# Side-chain changes in a nanobody against acyl carrier protein

The target was acyl carrier protein from Streptomyces.

Target sequence: MTDQAVEEFGTESLVGILQELFGFPADVLAPTTTLDELGLDSLALLEMGAFLQERTGVEVGSRLGEISRSAPLDQVARTVAAALAR

Starting nanobody, numbered sequentially along the chain: DVQLVESGGGLVQPGGSLRLSCAASGFISNTDIMGWFRQAPGKEREFIGAINWGDGVTYYADSEQGRFTISRDNSKNTLYLQMNSLRPEDTAVYYCAKKDISRPKRGYGYNFDYWGQGTLVTVSS

In silico complex, binder last:
């Protein structure tokens, strides 16, 4: 488990998580949308980390805590992908 | 099901410290999130911070000023809130809560699944 799993996580994967965890409609989740624009805070990052840990077994919470809420979703997705690759 | 019971509240003078405990009766998963909230008279419930039970990562509300620390003790199934430099504005009922990340989600992150009854903290001369 391998470079293939990392390469499958992208912006579309992140959008799916945001819809599943928080119920956002797809039309507000563009790659340029920021976490701040969605009203998401540190708790949302903690929940995303726990959600990913549950599904993948990888503890990513401390890495996700480093994400600026002004970062766009495509950058957030790259950070998550990098955390999962380690 | 889990039951959450807060304790350690009481009357404390400004500048003082207080440690709140939240004892859980039941299973807490390594991916569960536990959090502290408070509600002052006439105000909406306010998020203080949360901890991932398994890895111990903590996040605090943006409004938090570095005076409060969240920790847990797995062996005692207990969540803690250490409050320092207390002010009259900290007077509130303090609640602990648990969110099971594997259960169906229905909204924002502040909708936790289980709540304690609360413990009153009064900061007054």
């Amino acid at each position: 488990m391998t470079d293939q799993a990392v390469e499958e996580f992208g912006t579309e994967s992140l959008v799916g998580i945001l819809q599943e965890l928080f119920g956002f409609p797809a039309d507000v989740l563009a790659p340029t949308t920021t976490l701040d624009e969605l009203g998401l805070d540190s708790l949302a990052l903690l929940e995303m980390g726990a959600f990913l840990q549950e599904r993948t077994g990888v503890e990513v919470g401390s890495r996700l805590g480093e994400i600026s809420r002004s970062a766009p979703l495509d950058q957030v997705a790259r950070t998550v992908a990098a955390a999962l690759a380690r | 099901d889990v039951q959450l019971v807060e304790s350690g509240g009481g009357l404390v003078q400004p500048g003082g410290s207080l440690r709140l405990s939240c004892a859980a009766s039941g299973f807490i998963s390594n991916t569960d999130i536990m959090g502290w909230f408070r509600q002052a008279p006439g105000k909406e419930r306010e998020f203080i911070g949360a901890i991932n039970w398994g890895d111990g990562v903590t996040y605090y509300a943006d409004s938090e000023q570095g005076r409060f620390t969240i920790s847990r003790d797995n062996s005692k199934n207990t969540l803690y809130l250490q409050m320092n430099s207390l002010r009259p504005e900290d007077t509130a009922v303090y609640y602990c809560a648990k969110k099971d990340i594997s259960r169906p989600k229905r909204g924002y992150g502040y909708n936790f699944d289980y709540w304690g009854q609360g413990t009153l903290v009064t900061v007054s001369s």

Every structure and binding outcome described here was predicted by computation, and none was measured.

## Asp30, Asp57 and Leu101

With aspartate in place of the binder's Asn30 and Val57, and leucine in place of Ile101, predicted binding was far weaker than for the starting design. No reliable complex emerged. Val57 in CDR2 had rested on target Leu46, Gly61 and Ser62, where burying a charge would probably be costly.

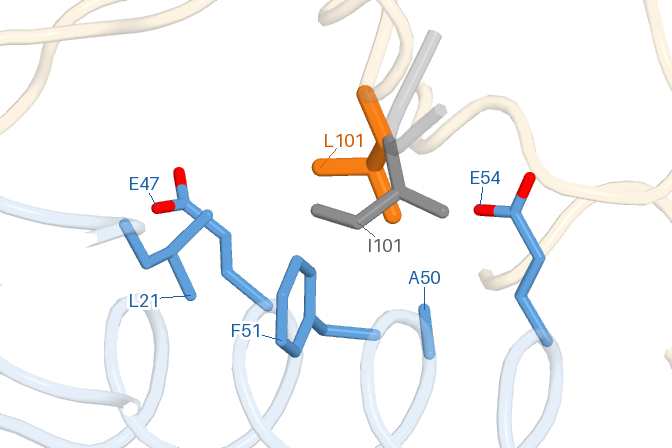
Leucine in place of Ile101 near target Leu21, Ala50 and Phe51, with the old side chain gray, the new orange and target residues blue. Dashes in these pictures mark polar contacts in a single prediction; the discussion ignores those that don't recur across predictions.

## Thr30, Phe110 and Asn112

Threonine in place of Asn30, phenylalanine in place of Tyr110 and asparagine in place of Phe112 sent computed binding sharply down, leaving the binder's placement uncertain. Both original CDR3 rings had covered target Leu43, and Tyr110 had hydrogen-bonded to target Asp41. Losing a hydroxyl and a hydrophobic ring together may have undermined that patch.

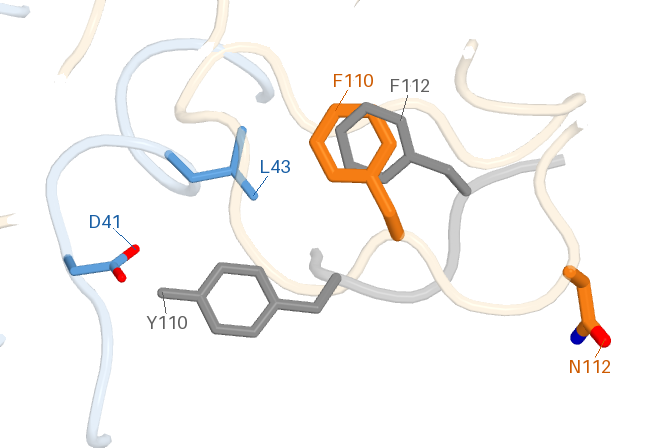
Phenylalanine in place of Tyr110 and asparagine in place of Phe112, overlaid on the earlier pose near target Asp41 and Leu43.

## Ser31, Tyr33 and Arg55

Serine in place of Thr31, tyrosine in place of Ile33 and arginine in place of Asp55 made a far poorer predicted binder, without a dependable pose. Ile33 in CDR1 had fitted against the target helix at Leu46, Glu47 and Ala50, perhaps too snugly to admit a ring.

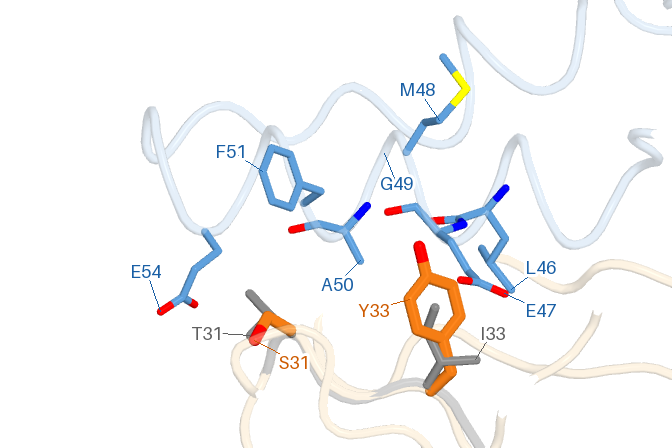
Tyrosine in place of Ile33 and serine in place of Thr31, overlaid on the earlier pose near target Leu46, Ala50 and Glu54.

## Thr33, Phe50, Gln57 and Asp59

The modelled interaction became much weaker with threonine in place of Ile33, phenylalanine in place of Ala50, glutamine in place of Val57 and aspartate in place of Tyr59. Three side chains surrounding target Leu46 turned more polar at once, which may explain why no convincing complex formed.

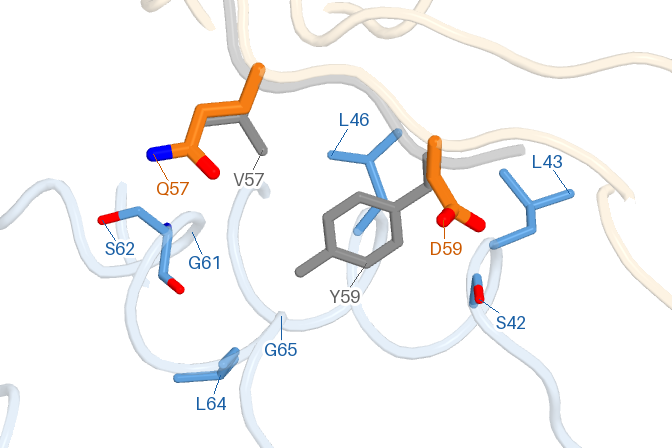
Aspartate in place of Tyr59 and glutamine in place of Val57, overlaid on the earlier pose near target Ser42, Leu46 and Gly61.

## Leu52, Leu57 and Gln59

Leucine in place of both Asn52 and Val57, with glutamine in place of Tyr59, strengthened predicted binding, and this variant replaced the starting design as the current lead. Position 52 traded a hydrogen bond to target Gln53 for packing on target Ala50, while Leu57 kept valine's partners. Gln59 touched less than tyrosine had, but retained target Ser42, Leu46 and a hydrogen bond to the Gly65 backbone. The leucines' added nonpolar surface may have supplied the gain, although no change was isolated.

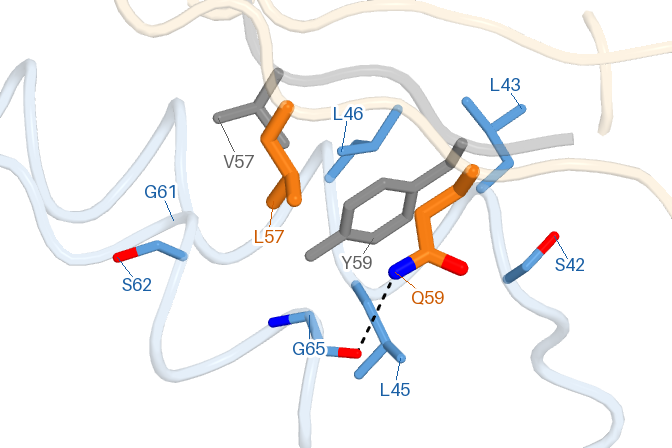
Glutamine in place of Tyr59 and leucine in place of Val57, near target Ser42, Leu46 and Gly65.

## Tyr33, Ile52 and Thr57

Tyrosine in place of Ile33, isoleucine in place of Leu52 and threonine in place of Leu57 were expected to reduce affinity greatly against the current lead. As with the earlier Tyr33 variant, no trustworthy pose resulted. Crowding at 33 and poorer cover of target Leu46 by threonine were both plausible causes.

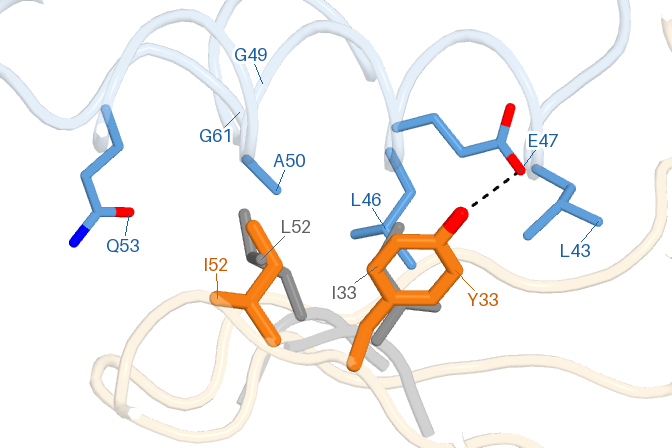
Tyrosine in place of Ile33 and isoleucine in place of Leu52, near target Leu46, Glu47 and Ala50.

## Trp33, Tyr59, His102 and Tyr105

Computed binding fell steeply with tryptophan in place of Ile33, histidine in place of Ser102 and tyrosine in place of Gln59 and Lys105. The binder could not be placed reliably, again suggesting little room at 33. The changes also removed a lysine that had touched target Glu20 and hydrogen-bonded to the target's Gln19 backbone.

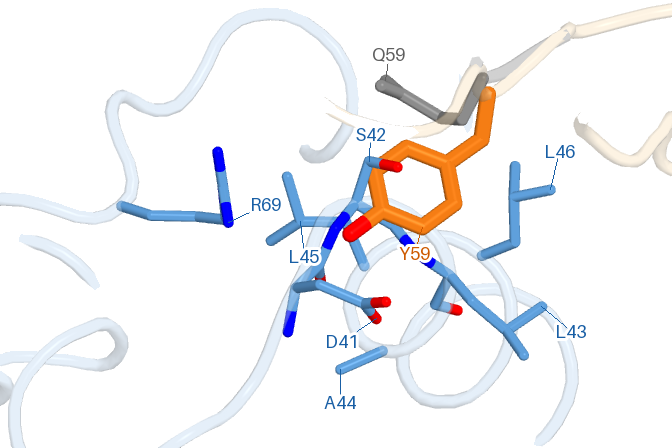
Tyrosine in place of Gln59, overlaid on the earlier pose near target Ser42, Leu45 and Leu46.

## Ser30, Gly55, Tyr59 and Pro105

Serine in place of Asn30, glycine in place of Asp55, tyrosine in place of Gln59 and proline in place of Lys105 made predicted binding far weaker. Yet Tyr59 recovered its original contacts, Pro105 lay against target Glu20 and Leu21, and a repulsion with target Glu59 disappeared. The contacts did not explain the loss.

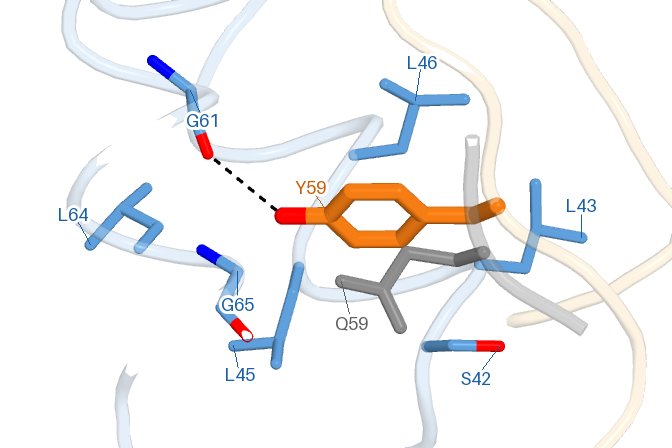
Tyrosine in place of Gln59, near target Leu46, Gly61 and Gly65.

## Tyr59, Tyr101 and Tyr105

Tyrosine in place of Gln59, Ile101 and Lys105 gave a much poorer predicted binder with no settled pose. Ile101 in CDR3 had nestled among target Leu21, Glu47, Ala50 and Phe51, a largely nonpolar site that tyrosine may have overfilled.

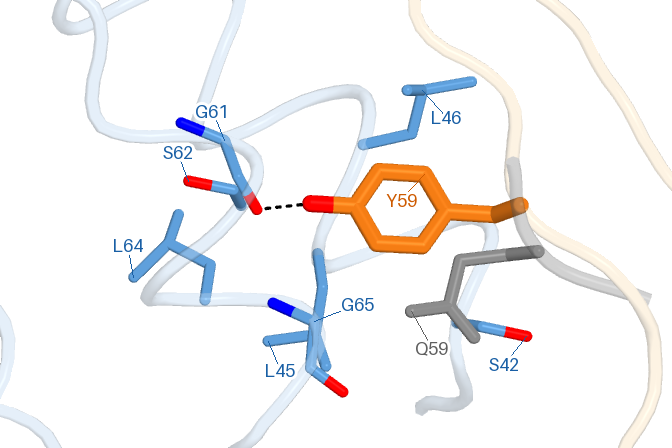
Tyrosine in place of Gln59, near target Ser42, Leu45 and Leu46.

## Tyr31, Asn59, Asp105 and Leu110

The modelled interaction weakened greatly with tyrosine in place of Thr31, asparagine in place of Gln59, aspartate in place of Lys105 and leucine in place of Tyr110. Hydrogen bonds to target Glu54 and Asp41 vanished, and the shorter Asn59 reached target Ser42 but not Leu46. Asp105 made no lasting contact, possibly repelled by the acidic surface.

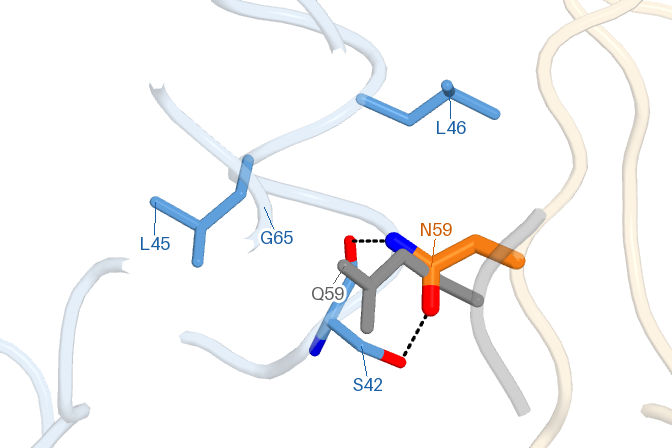
Asparagine in place of Gln59, near target Ser42 and Leu46.

## Leu30, Leu51 and Arg101

Leucine in place of Asn30 and Ile51, with arginine in place of Ile101, lowered computed binding sharply. Arg101 formed a salt bridge with target Glu54 but left target Leu21 and Glu47, and binder Thr31 lost its hydrogen bond to Glu54. Positions 30 and 51 were peripheral, so lost packing at 101 seemed the likeliest cause.

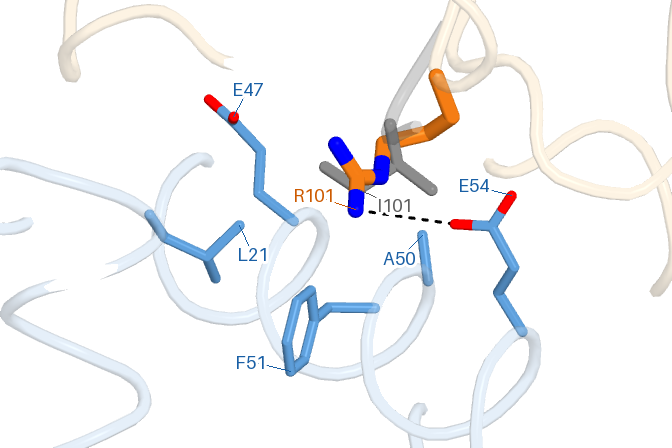
Arginine in place of Ile101, near target Leu21, Phe51 and Glu54.

## Tyr31, Phe51 and Phe108

Predicted binding was weaker with tyrosine in place of Thr31 and phenylalanine in place of Ile51 and Tyr108. Tyr31 still lay against target Gln53 and Glu54 but lacked threonine's hydrogen bond. Phe108 in CDR3 met target Phe24 and Leu40 without tyrosine's hydrogen bonds to Asp41. Packing apparently did not make up for these polar links.

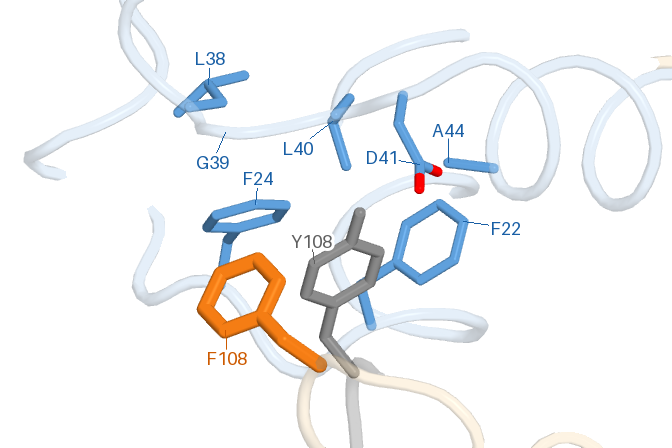
Phenylalanine in place of Tyr108, near target Phe24, Leu40 and Asp41.

## Tyr51, Tyr59 and Leu108

Tyrosine in place of Ile51 and Gln59, with leucine in place of Tyr108, was expected to reduce affinity. Tyr59 regained its broad footprint, and Tyr51 only grazed target Leu46. Leu108 touched target Phe22 and Phe24 but gave up Leu40, Ala44 and the hydrogen bonds to Asp41, which may have decided the result.

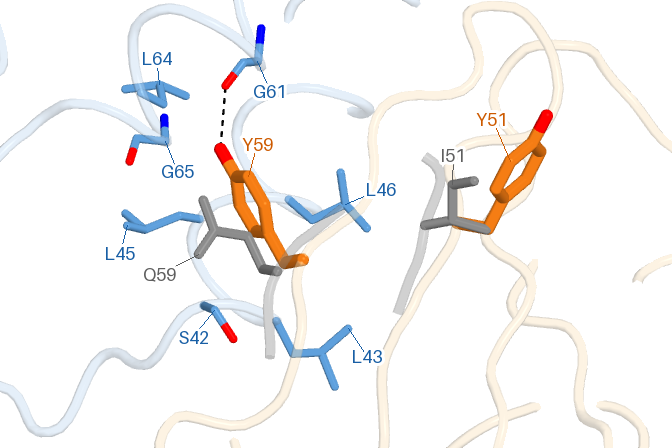
Tyrosine in place of Gln59 and Ile51, near target Ser42, Leu46 and Gly65.

## His55, Asn57 and Thr101

Histidine in place of Asp55, asparagine in place of Leu57 and threonine in place of Ile101 produced a far poorer predicted binder. Asn57 kept only target Leu46, Thr101 kept only target Ala50, and Thr31 lost its hydrogen bond. Shrinking two hydrophobic contacts probably outweighed any relief from removing the negative charge beside target Glu59.

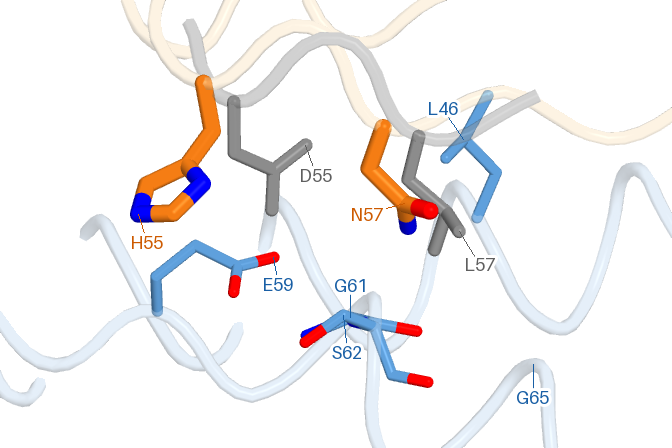
Asparagine in place of Leu57 and histidine in place of Asp55, near target Leu46, Glu59 and Gly61.

## Arg99, Arg102 and Asn110

Computed binding went up with arginine in place of Lys99 and Ser102 and asparagine in place of Tyr110, making this variant the current lead. Arg99 preserved the salt bridge to target Glu47, and Arg102 leaned on target Glu54, which serine had scarcely reached. Binder Lys105 now met target Phe22 and Glu47, and binder Asp55 hydrogen-bonded to the target's Gly61 backbone. Extra positive charge facing the acidic helix may have offset the hydrogen bonds to target Asp41 lost at positions 108 and 110.

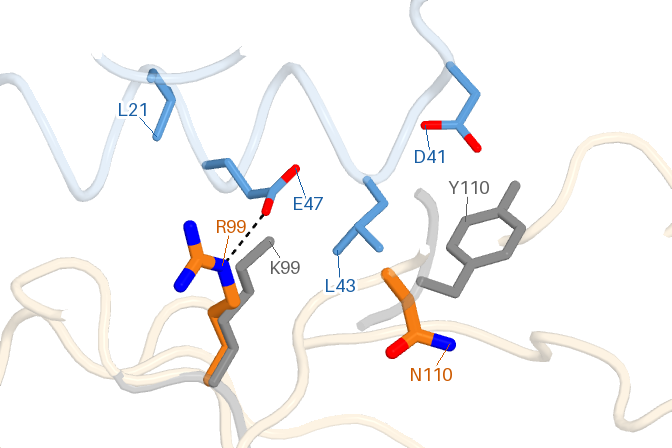
Arginine in place of Lys99 and asparagine in place of Tyr110, near target Asp41, Leu43 and Glu47.

## Phe59, His102 and Met105

Phenylalanine in place of Gln59, histidine in place of Arg102 and methionine in place of Lys105 left the modelled interaction far weaker than the current lead's. Without a credible complex the cause was uncertain, though two positive charges near target Glu47 and Glu54 had been removed.

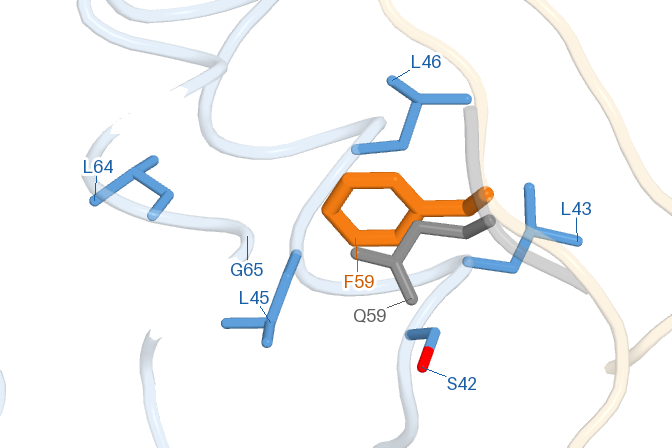
Phenylalanine in place of Gln59, near target Ser42 and Leu46.

## Ser59, Glu102 and Trp105

With serine in place of Gln59, glutamate in place of Arg102 and tryptophan in place of Lys105, predicted binding was much weaker. Ser59 added hydrogen bonds to target Ser42 and Leu43, and Trp105 covered target Leu21 and Phe22. However, the lysine's salt bridge was gone and Glu102 faced the like charge of target Glu54, suggesting an electrostatic penalty.

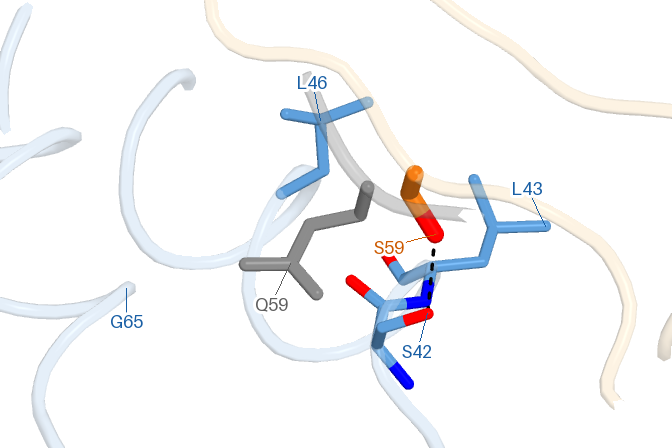
Serine in place of Gln59, near target Ser42, Leu43 and Leu46.

## Asn31, Val57 and Val112

Asparagine in place of Thr31, with valine in place of Leu57 and Phe112, drove computed binding far down. Asn31 hydrogen-bonded to target Gln53 and Glu54, but Val57 fell short of target Gly65, Val112 lost target Leu43, and binder Asp55 lost its hydrogen bond. The valines were probably too small to maintain the packing.

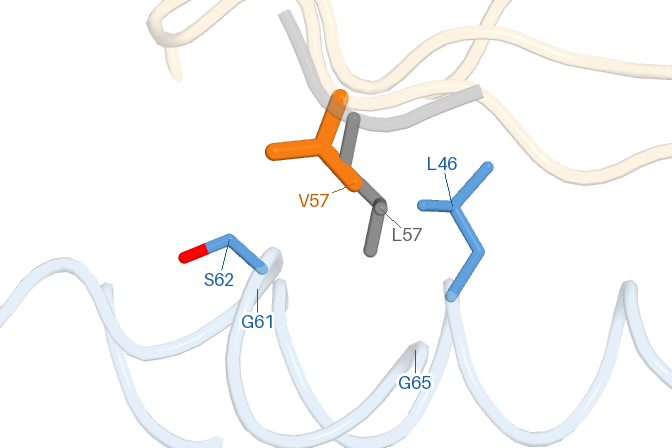
Valine in place of Leu57, near target Leu46, Gly61, Ser62 and Gly65.

## Asp30, Asn55, Pro105 and Tyr110

Aspartate in place of Asn30, asparagine in place of Asp55, proline in place of Lys105 and tyrosine in place of Asn110 gave a better predicted binder, which became the current lead. Neutral Asn55 hydrogen-bonded to target Glu59, Tyr110 again covered target Leu43, and Pro105 met target Leu21, while Asp30 made no lasting contact. Relieved repulsion and restored packing plausibly outweighed the lysine's lost salt bridge.

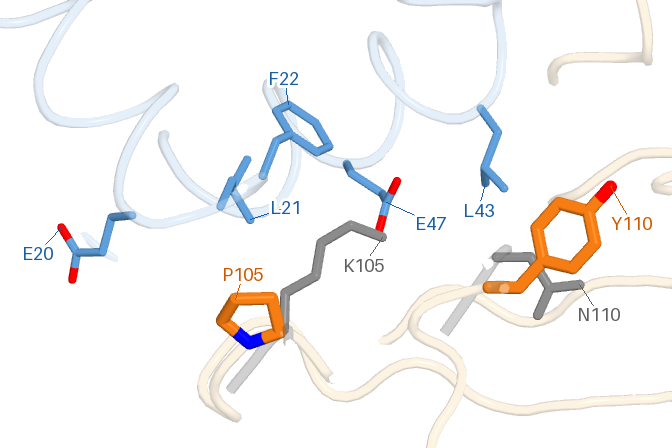
Proline in place of Lys105 and tyrosine in place of Asn110, near target Leu21 and Leu43.

## The final design and what the predictions favored

This last variant was the best overall, with a confidently modelled interface and far stronger predicted binding than the start. It carried forward Asp30, Leu52, Asn55, Leu57, Gln59, Arg99, Arg102 and Pro105.

Final sequence: DVQLVESGGGLVQPGGSLRLSCAASGFISDTDIMGWFRQAPGKEREFIGAILWGNGLTQYADSEQGRFTISRDNSKNTLYLQMNSLRPEDTAVYYCAKRDIRRPPRGYGYNFDYWGQGTLVTVSS

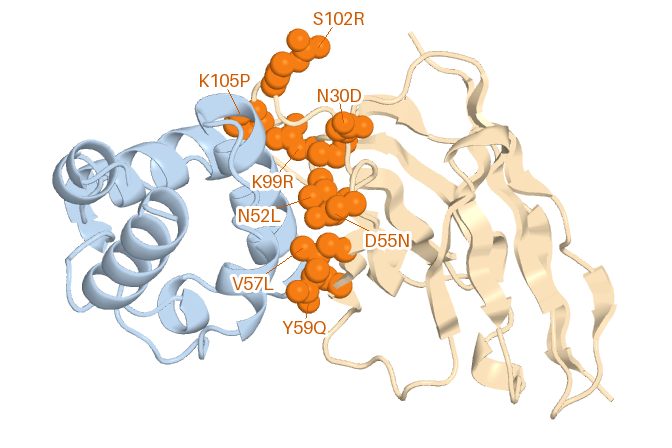
The final complex, with the target pale blue, the binder pale orange and side chains differing from the start as orange spheres.

Because changes always came in groups, preferences at single positions remained inferences. The predictions favored a hydrophobic core, with aliphatic Ile33, Leu52, Leu57 and Ile101 over target Leu21, Leu46, Ala50 and Phe51, and aromatic Phe47, Tyr110 and Phe112 around target Leu43. Of those rings, Tyr110 could be spared in one improved variant.

Around this core they favored partners for the target's glutamates: Arg99 for Glu47, Thr31 and Arg102 for Glu54, and neutral Asn55 for Glu59. Binder Gln59 lay against target Ser42 and Leu46, and framework Asp62, never varied, paired with target Arg69.

The predictions disfavored variants with aromatic rings at binder positions 31, 33 or 101, polar residues at 57 or 101, smaller residues at 112, acids at 102 or 105, or replacements for Tyr108. Extra contacts alone were a poor guide, since no variant restoring the larger Tyr59 improved predicted binding.